A tryptophan on a β-strand of the target, a pseudouridine synthase from Chloroflexota, lay at the centre of the modelled binding site. The starting design, a 66-residue minibinder, met it with two helices, while a third helix faced the target's N-terminal region.

Target sequence: MEPRPTSSAILALLPWRNCRPSIRILKCRRWVMRARRPARAGASMTERLQKILARAGLGSRRNCETLILQGRVRVDGRPAKLGMRVDPEQAVITVDEEQLRLPAKPMYVLVNKPRGVLSSTRSQGGKPVVTDLVPAGRRLFPVGRLDLESEGLMLLTDDGDLANRLMHPRYEHEKEYRVLLNRMPDARQLETWRRGVVLADGHRTKPAKVLPERNPNEPWVRVVIREGHKRQIRETARALGLHVRRLIRVRFGPLELGDLQSGAWRPLSEGELKRLEKASVRPSTRRAAPRKTRRKAKPGTSSRRRS

Starting binder sequence: MSRSERALKMLKDYYKFFEEHADDFSPEDFRRFMESIFKQLGDLELTDEQIEVLREIFEEFLRRNQ

Computed backbone of the complex, before any changes:
């Protein structure tokens, strides 16, 4: 009786996916066994020790180098040397006789949320949740929300600091949607949408970019907004006498949905993460707070209702 | 940029992600991870570079699960 390979069907697909299954399994095992050469030192797993110590929060690069030179750092029980490369997953590193603990690296993934999937970590009414789309083995949470019947781009992460910055209203990140309507809006409806409408709950929407798609066989429009009022696009369409059939988020700030298929996920690229971090940095905001307190000290300015 | 070139860049991003987080993956998580990759690749004929990246992912999984 042949043992049933748990991962063999996946392994057999890589180099010889058009071969018979038994041939694929055998070729895959030989291919894997040939790849069992010694791990390449420094290629994927080792880092300079002072970088590891800095990542663990022990100080600046100079401070960590000083710790090494003072003999306070040991790797596998031996005094460490400056410039030494270490695999922190394989080695025991101690500083002043205490084992070094590294924080887990944060995860950042994009999903294309399908309809009927909740933007939450907990199911309600047996509905699937967006975090189930990602095989991560740890708790991720969505950055922002999409309605149950809405689709498209969603960032999942366990980096709470970045998530909080991205969701902060001050930054007003652009969100872009493809909206399939029951019919193409006429010129008056488009102008009204662009200027803003008062929704049934009393909220007046801010100006929006609204552009019918070129060569539409179906009534698709692109909508760009900077606000996150609940169900805003759906309620705006209703106020104009239109109905949303599909709503797909295709962009959030610097992030784009691209080719990502419905229900699929992918990691954030290094470039995307860098752009996202830059978009959430507040160099001017750290100095804006004193201006706001001084503005409040001059009560002679007439208040204007925000509309 | 061609579909094949975008796929190679995508595979390198998946490899980096797996390398950074591999200790969190059960064998079932790895199976689902690989299924996600193959769904993204679809019917694309793989280049030698793409196959090499996929091989590195399998090597990393097997190394950590010995």

This tryptophan, Trp265, belonged to a largely nonpolar target patch with Met107, Val109 and Pro267, bordered by charged residues including Arg138, Asp259 and Glu270. All structures and effects were computed, by comparing predicted interfaces, and none was measured. Each variant carried one binder substitution and was judged against the current lead, initially the starting design.

Ser36→Glu, in helix 2, was predicted to be tolerated, without improving on the current lead. Serine had touched and hydrogen-bonded to target Trp265. Glutamate bonded to that residue's backbone and also lay against Ala264, apparently exchanging one polar attachment for a comparable one.

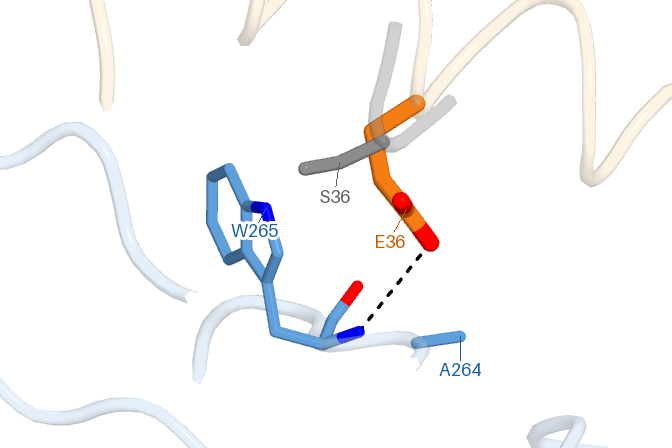
Ser36→Glu beside target Ala264 and Trp265, with the old side chain in gray, the new one in orange and target residues in blue. Here and below, any dashes link polar atoms that lie close in one sampled model; the text follows the consensus of the predictions, so the two can differ.

Phe17→Val, in helix 1, was predicted to impair binding. The aromatic ring had spanned target Met107, Val109, Trp265 and Pro267, whereas valine reached only Pro267. The binder's salt bridges to target Asp259 and Arg138 also disappeared, although one formed with Arg139. Valine, though hydrophobic, was probably too short to cover the patch.

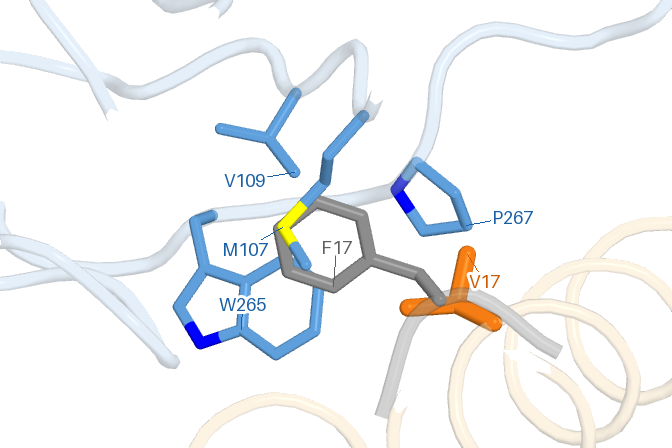
Phe17→Val with target Met107, Val109, Trp265 and Pro267.

The helix 2 substitution Arg31→Trp was predicted to be damaging. Arginine had made no consistent contact, while tryptophan lay against target Leu14, Trp16, Arg24 and Cys28, and new salt bridges formed to target Arg17 and Arg24. These gains did not explain the result, but showed that added contacts need not improve a design.

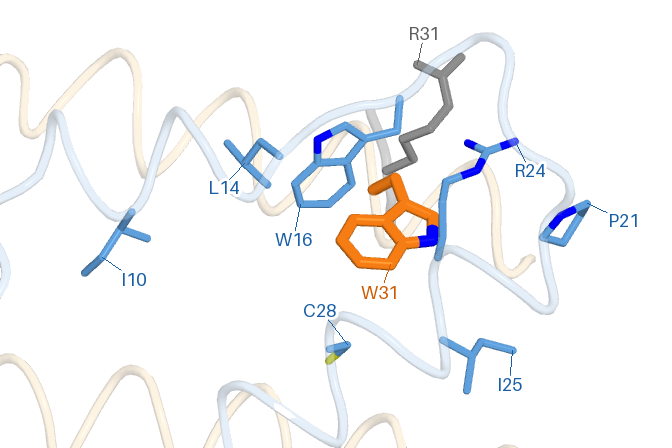
Arg31→Trp among target residues including Leu14, Trp16, Arg24 and Cys28.

Asp13→Tyr was predicted to impair binding severely. The helix 1 aspartate had rested against target Ser269, and with tyrosine the binder could no longer be placed reliably. A bulky ring may have fitted poorly beside this polar loop residue, though no dependable structure was available to support that reading.

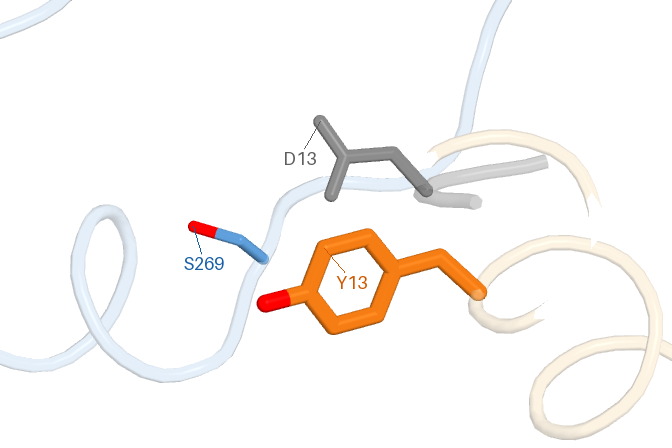
Asp13→Tyr next to target Ser269.

In helix 3, Phe58→Met was predicted to be neutral. Methionine preserved the phenylalanine's contact with target Leu14 and also reached Trp31 as the binder shifted. A flexible nonpolar chain thus seemed an adequate replacement for the ring, but it was not adopted.

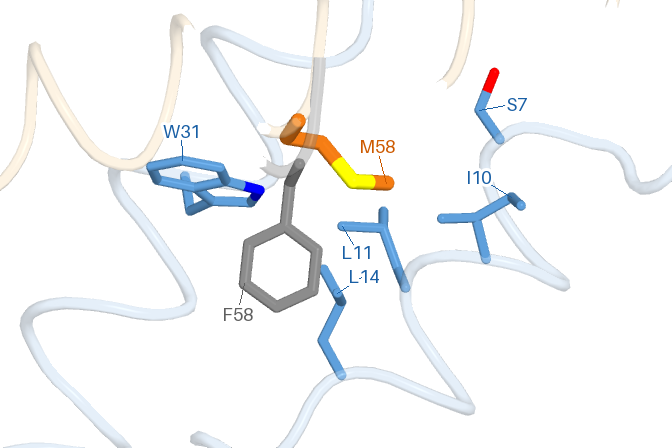
Phe58→Met with target Ile10, Leu11, Leu14 and Trp31.

Arg55→Phe, also in helix 3, was predicted to be damaging. Arginine had touched target Trp31 and Ala35, close to the like charge of Arg37. Phenylalanine removed that possible repulsion, but the binder docked differently, with the ring against target Trp16 and Arg24. The aromatic group may have encouraged a less favorable arrangement overall.

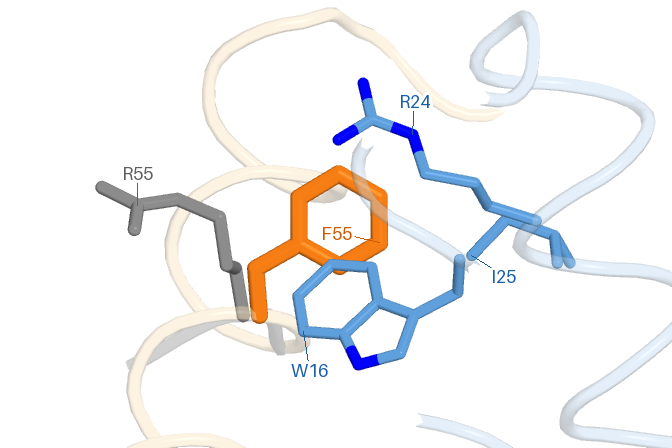
Arg55→Phe near target Trp16, Arg24 and Ile25, with the old binder superimposed on the new pose.

Phe33→Met, in helix 2, was predicted to improve binding, and this variant became the current lead. Both side chains rested on target Trp265, but the binder moved. Its Phe25 gained contact with target Pro135 and Trp265, and its Asp24 formed a backbone-to-backbone hydrogen bond with target Gly137. Losses included the salt bridge from binder Arg6 to target Asp259. The more pliable methionine plausibly let neighboring residues settle around the tryptophan.

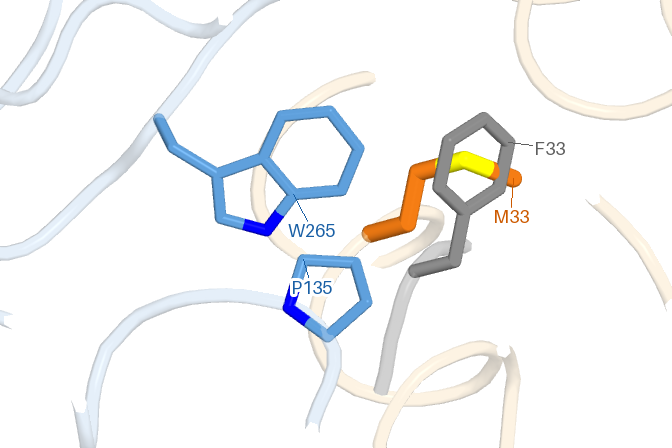
Phe33→Met beside target Pro135 and Trp265.

Added to that design, Gln40→Asn was predicted to be strongly advantageous and was carried forward with Met33 in the current lead. The helix 2 glutamine had only grazed target Asp259, Leu260 and Trp265. Asparagine, one methylene shorter, packed against Leu260 and hydrogen-bonded to the backbone of Gln261. As the binder shifted, its Arg6 regained target Asp259 and its Ser36 engaged target Ala264 and the Trp265 backbone, although the bond to Gly137 was lost. The shorter amide appeared to seat helix 2 better along this stretch of the target.

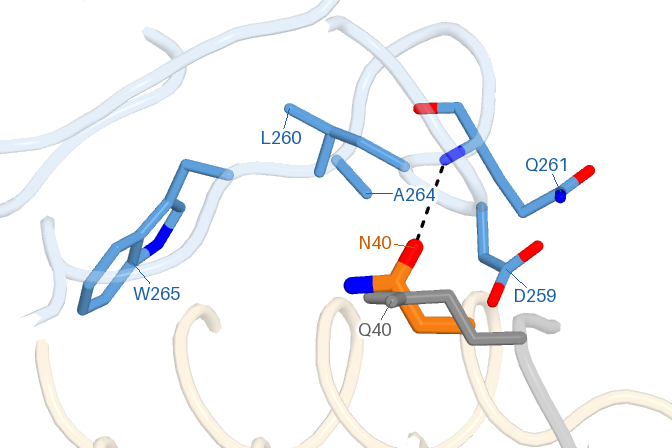
Gln40→Asn with target Asp259, Leu260, Gln261, Ala264 and Trp265.

The charge reversal Arg55→Asp was predicted to be tolerated and left the current lead unchanged. Aspartate gave up the arginine's contact with target Trp31 without finding a stable partner, and binder Phe58 parted from target Leu14. These helix 3 contacts therefore seemed to contribute little.

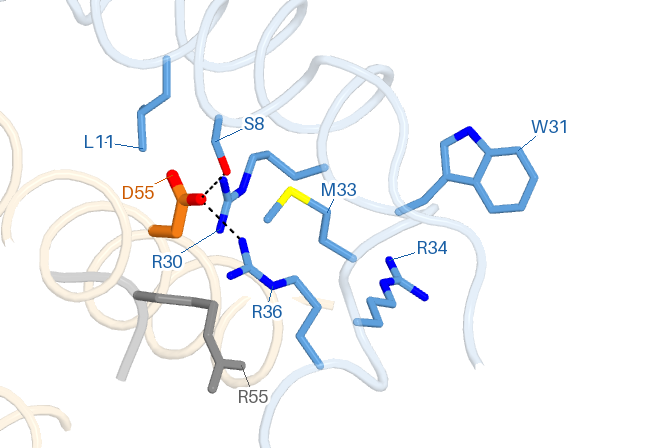
Arg55→Asp near target Arg30, Trp31, Arg34 and Arg36.

Tyr14→Gly, in helix 1, was predicted to be highly damaging. Tyrosine had lain along target Trp265, Arg266 and Pro267 and hydrogen-bonded to the Trp265 backbone, whereas glycine scarcely reached Pro267. Binder Phe18 moved onto the tryptophan without making up the deficit. Lost packing was the likely cause, perhaps compounded by glycine's tendency to destabilize helices.

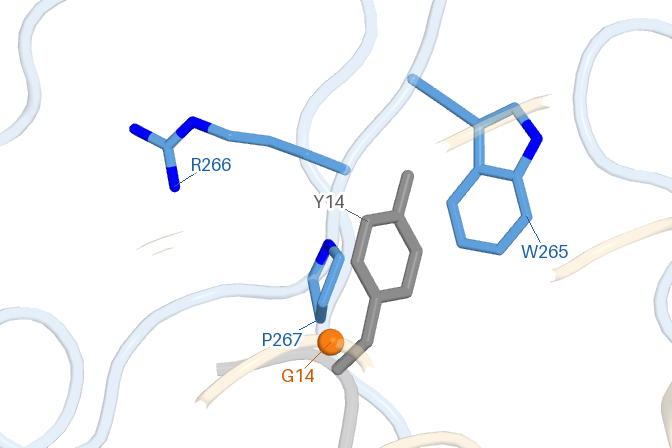
Tyr14→Gly facing target Trp265, Arg266 and Pro267.

Lys9→Tyr was predicted to leave binding essentially unchanged and was not retained. The helix 1 lysine had only brushed target Ser269, and tyrosine made no lasting contact, consistent with a position at the margin of the interface.

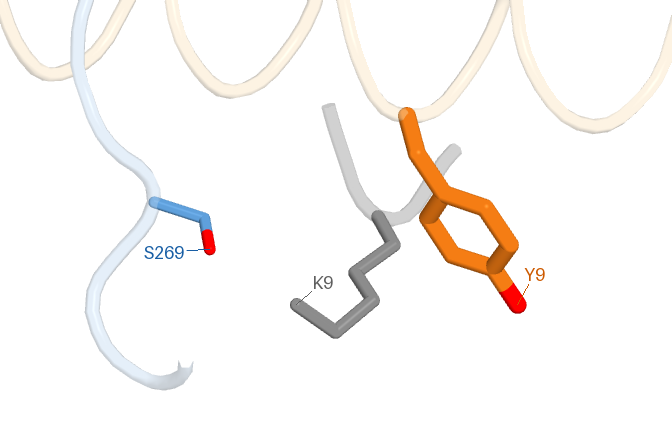
Lys9→Tyr near target Ser269.

His21→Ile was predicted to impair binding greatly. From helix 1, histidine had packed against target Lys105 and Met107 while hydrogen-bonding to Arg138. The isoleucine variant yielded no trustworthy binding geometry. A branched hydrocarbon cannot form that bond, which may have mattered where the nonpolar patch met its charged rim.

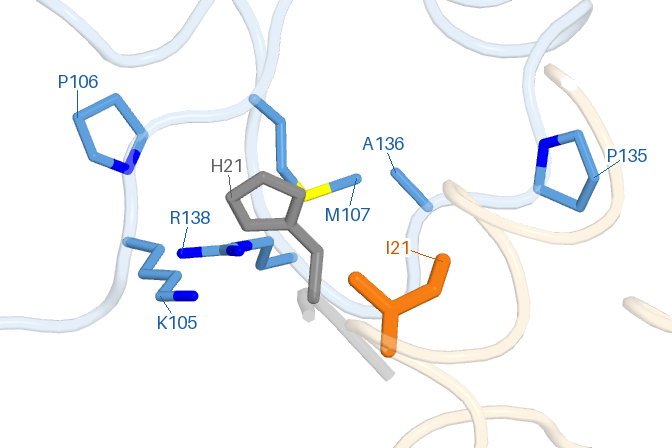
His21→Ile among target residues including Lys105, Met107 and Arg138.

Arg55→Glu was predicted to be neutral, so arginine remained. Like aspartate, glutamate lost target Trp31 and formed no persistent contact, despite the basic target residues nearby. Elsewhere, binder Phe61 reached target Ile10, while binder Lys39 lost its hydrogen bond to the backbone of target Ser262. Neither acidic side chain offered a net benefit.

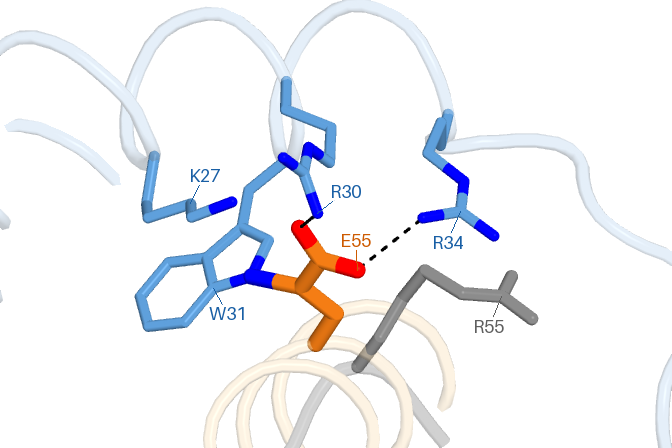
Arg55→Glu with target Lys27, Arg30, Trp31 and Arg34.

Tyr14→Phe was predicted to be tolerated, though it did not displace the current lead. Removing the hydroxyl eliminated the bond to the backbone of target Trp265, but the ring still covered Trp265, Arg266 and Pro267. Binder Asn40 gained a bond to that backbone and released target Leu260. Set beside the glycine variant, this suggested that the ring mattered more than the hydroxyl.

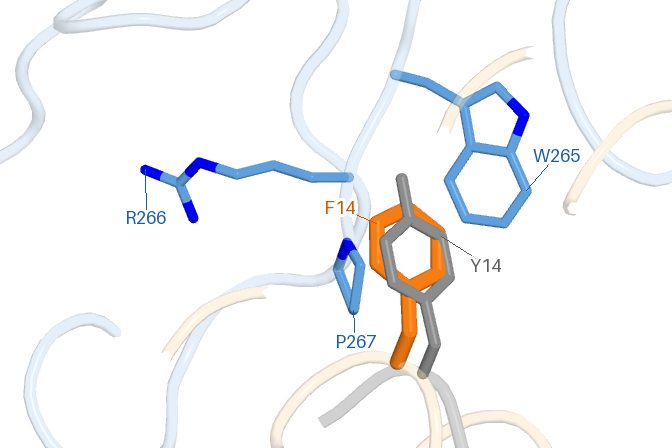
Tyr14→Phe facing target Trp265, Arg266 and Pro267.

For Glu59→Ile, little change in binding was predicted, and glutamate was kept. It had made only glancing contact with target Arg37, whereas isoleucine leaned on target Val32. The new hydrophobic contact from helix 3 was apparently too peripheral to help.

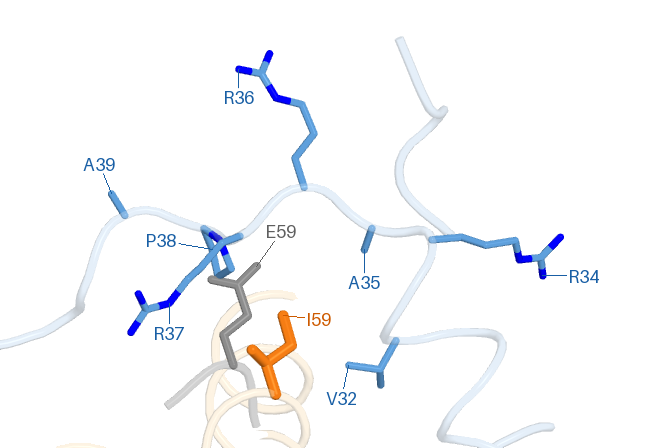
Glu59→Ile near target residues including Val32 and Arg37.

The conservative substitution Leu54→Ile was predicted to be tolerated and was likewise set aside. Leucine had hardly reached target Trp31, and its isomer had no regular target partner, so there was probably little interaction to lose at this helix 3 position.

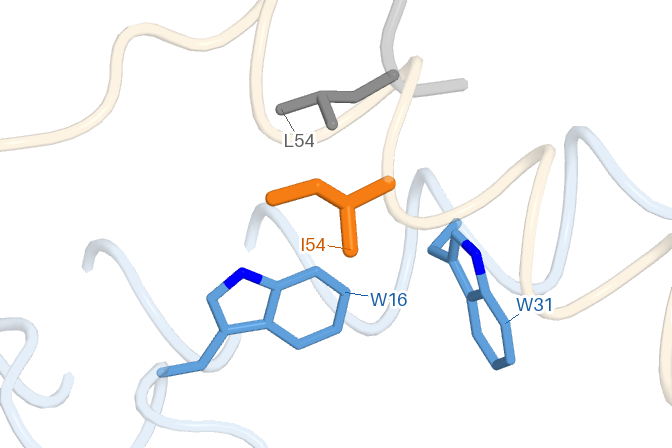
Leu54→Ile with target Trp16 and Trp31.

Ser36→Met was predicted to be severely damaging. Methionine still touched target Ala264 and Trp265 but lost the serine's hydrogen bond to the Trp265 backbone. Binder Asn40 switched to that backbone, abandoning target Leu260 and Gln261. Because glutamate had been tolerated here, albeit in the starting design, lost hydrogen bonding seemed a better explanation than size alone.

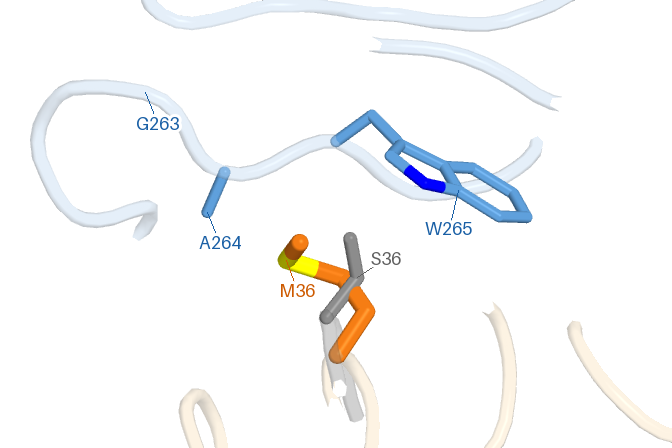
Ser36→Met beside target Gly263, Ala264 and Trp265.

The best design overall was Phe33→Met + Gln40→Asn. It was predicted to bind far better than the starting design, and its interface was modelled with confidence.

Final binder sequence: MSRSERALKMLKDYYKFFEEHADDFSPEDFRRMMESIFKNLGDLELTDEQIEVLREIFEEFLRRNQ

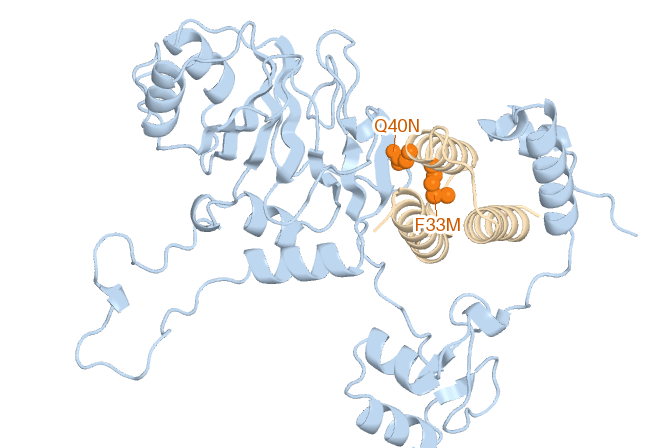
The final complex, with the target in pale blue, the binder in pale orange and the substituted Met33 and Asn40 side chains as orange spheres.

Taken together, the predictions favored a binder anchored by helices 1 and 2 around target Trp265. On helix 1, they favored an aromatic ring at position 14, either tyrosine or phenylalanine, and phenylalanine at 17 across the nonpolar patch, flanked by the polar Asp13 and His21. On helix 2, they favored flexible methionine at 33, a hydrogen-bonding side chain at 36 and the short amide of asparagine at 40, the last two engaging the target's backbone. Binder positions 9, 54, 58 and 59 accepted the substitutions tried, and 55 accepted either charge. The predictions argued against shrinking the aromatic residues at 14 and 17, replacing the polar residues at 13, 21 and 36 with bulky or hydrophobic ones, and adding aromatic groups at 31 or 55 toward the target's N-terminal region.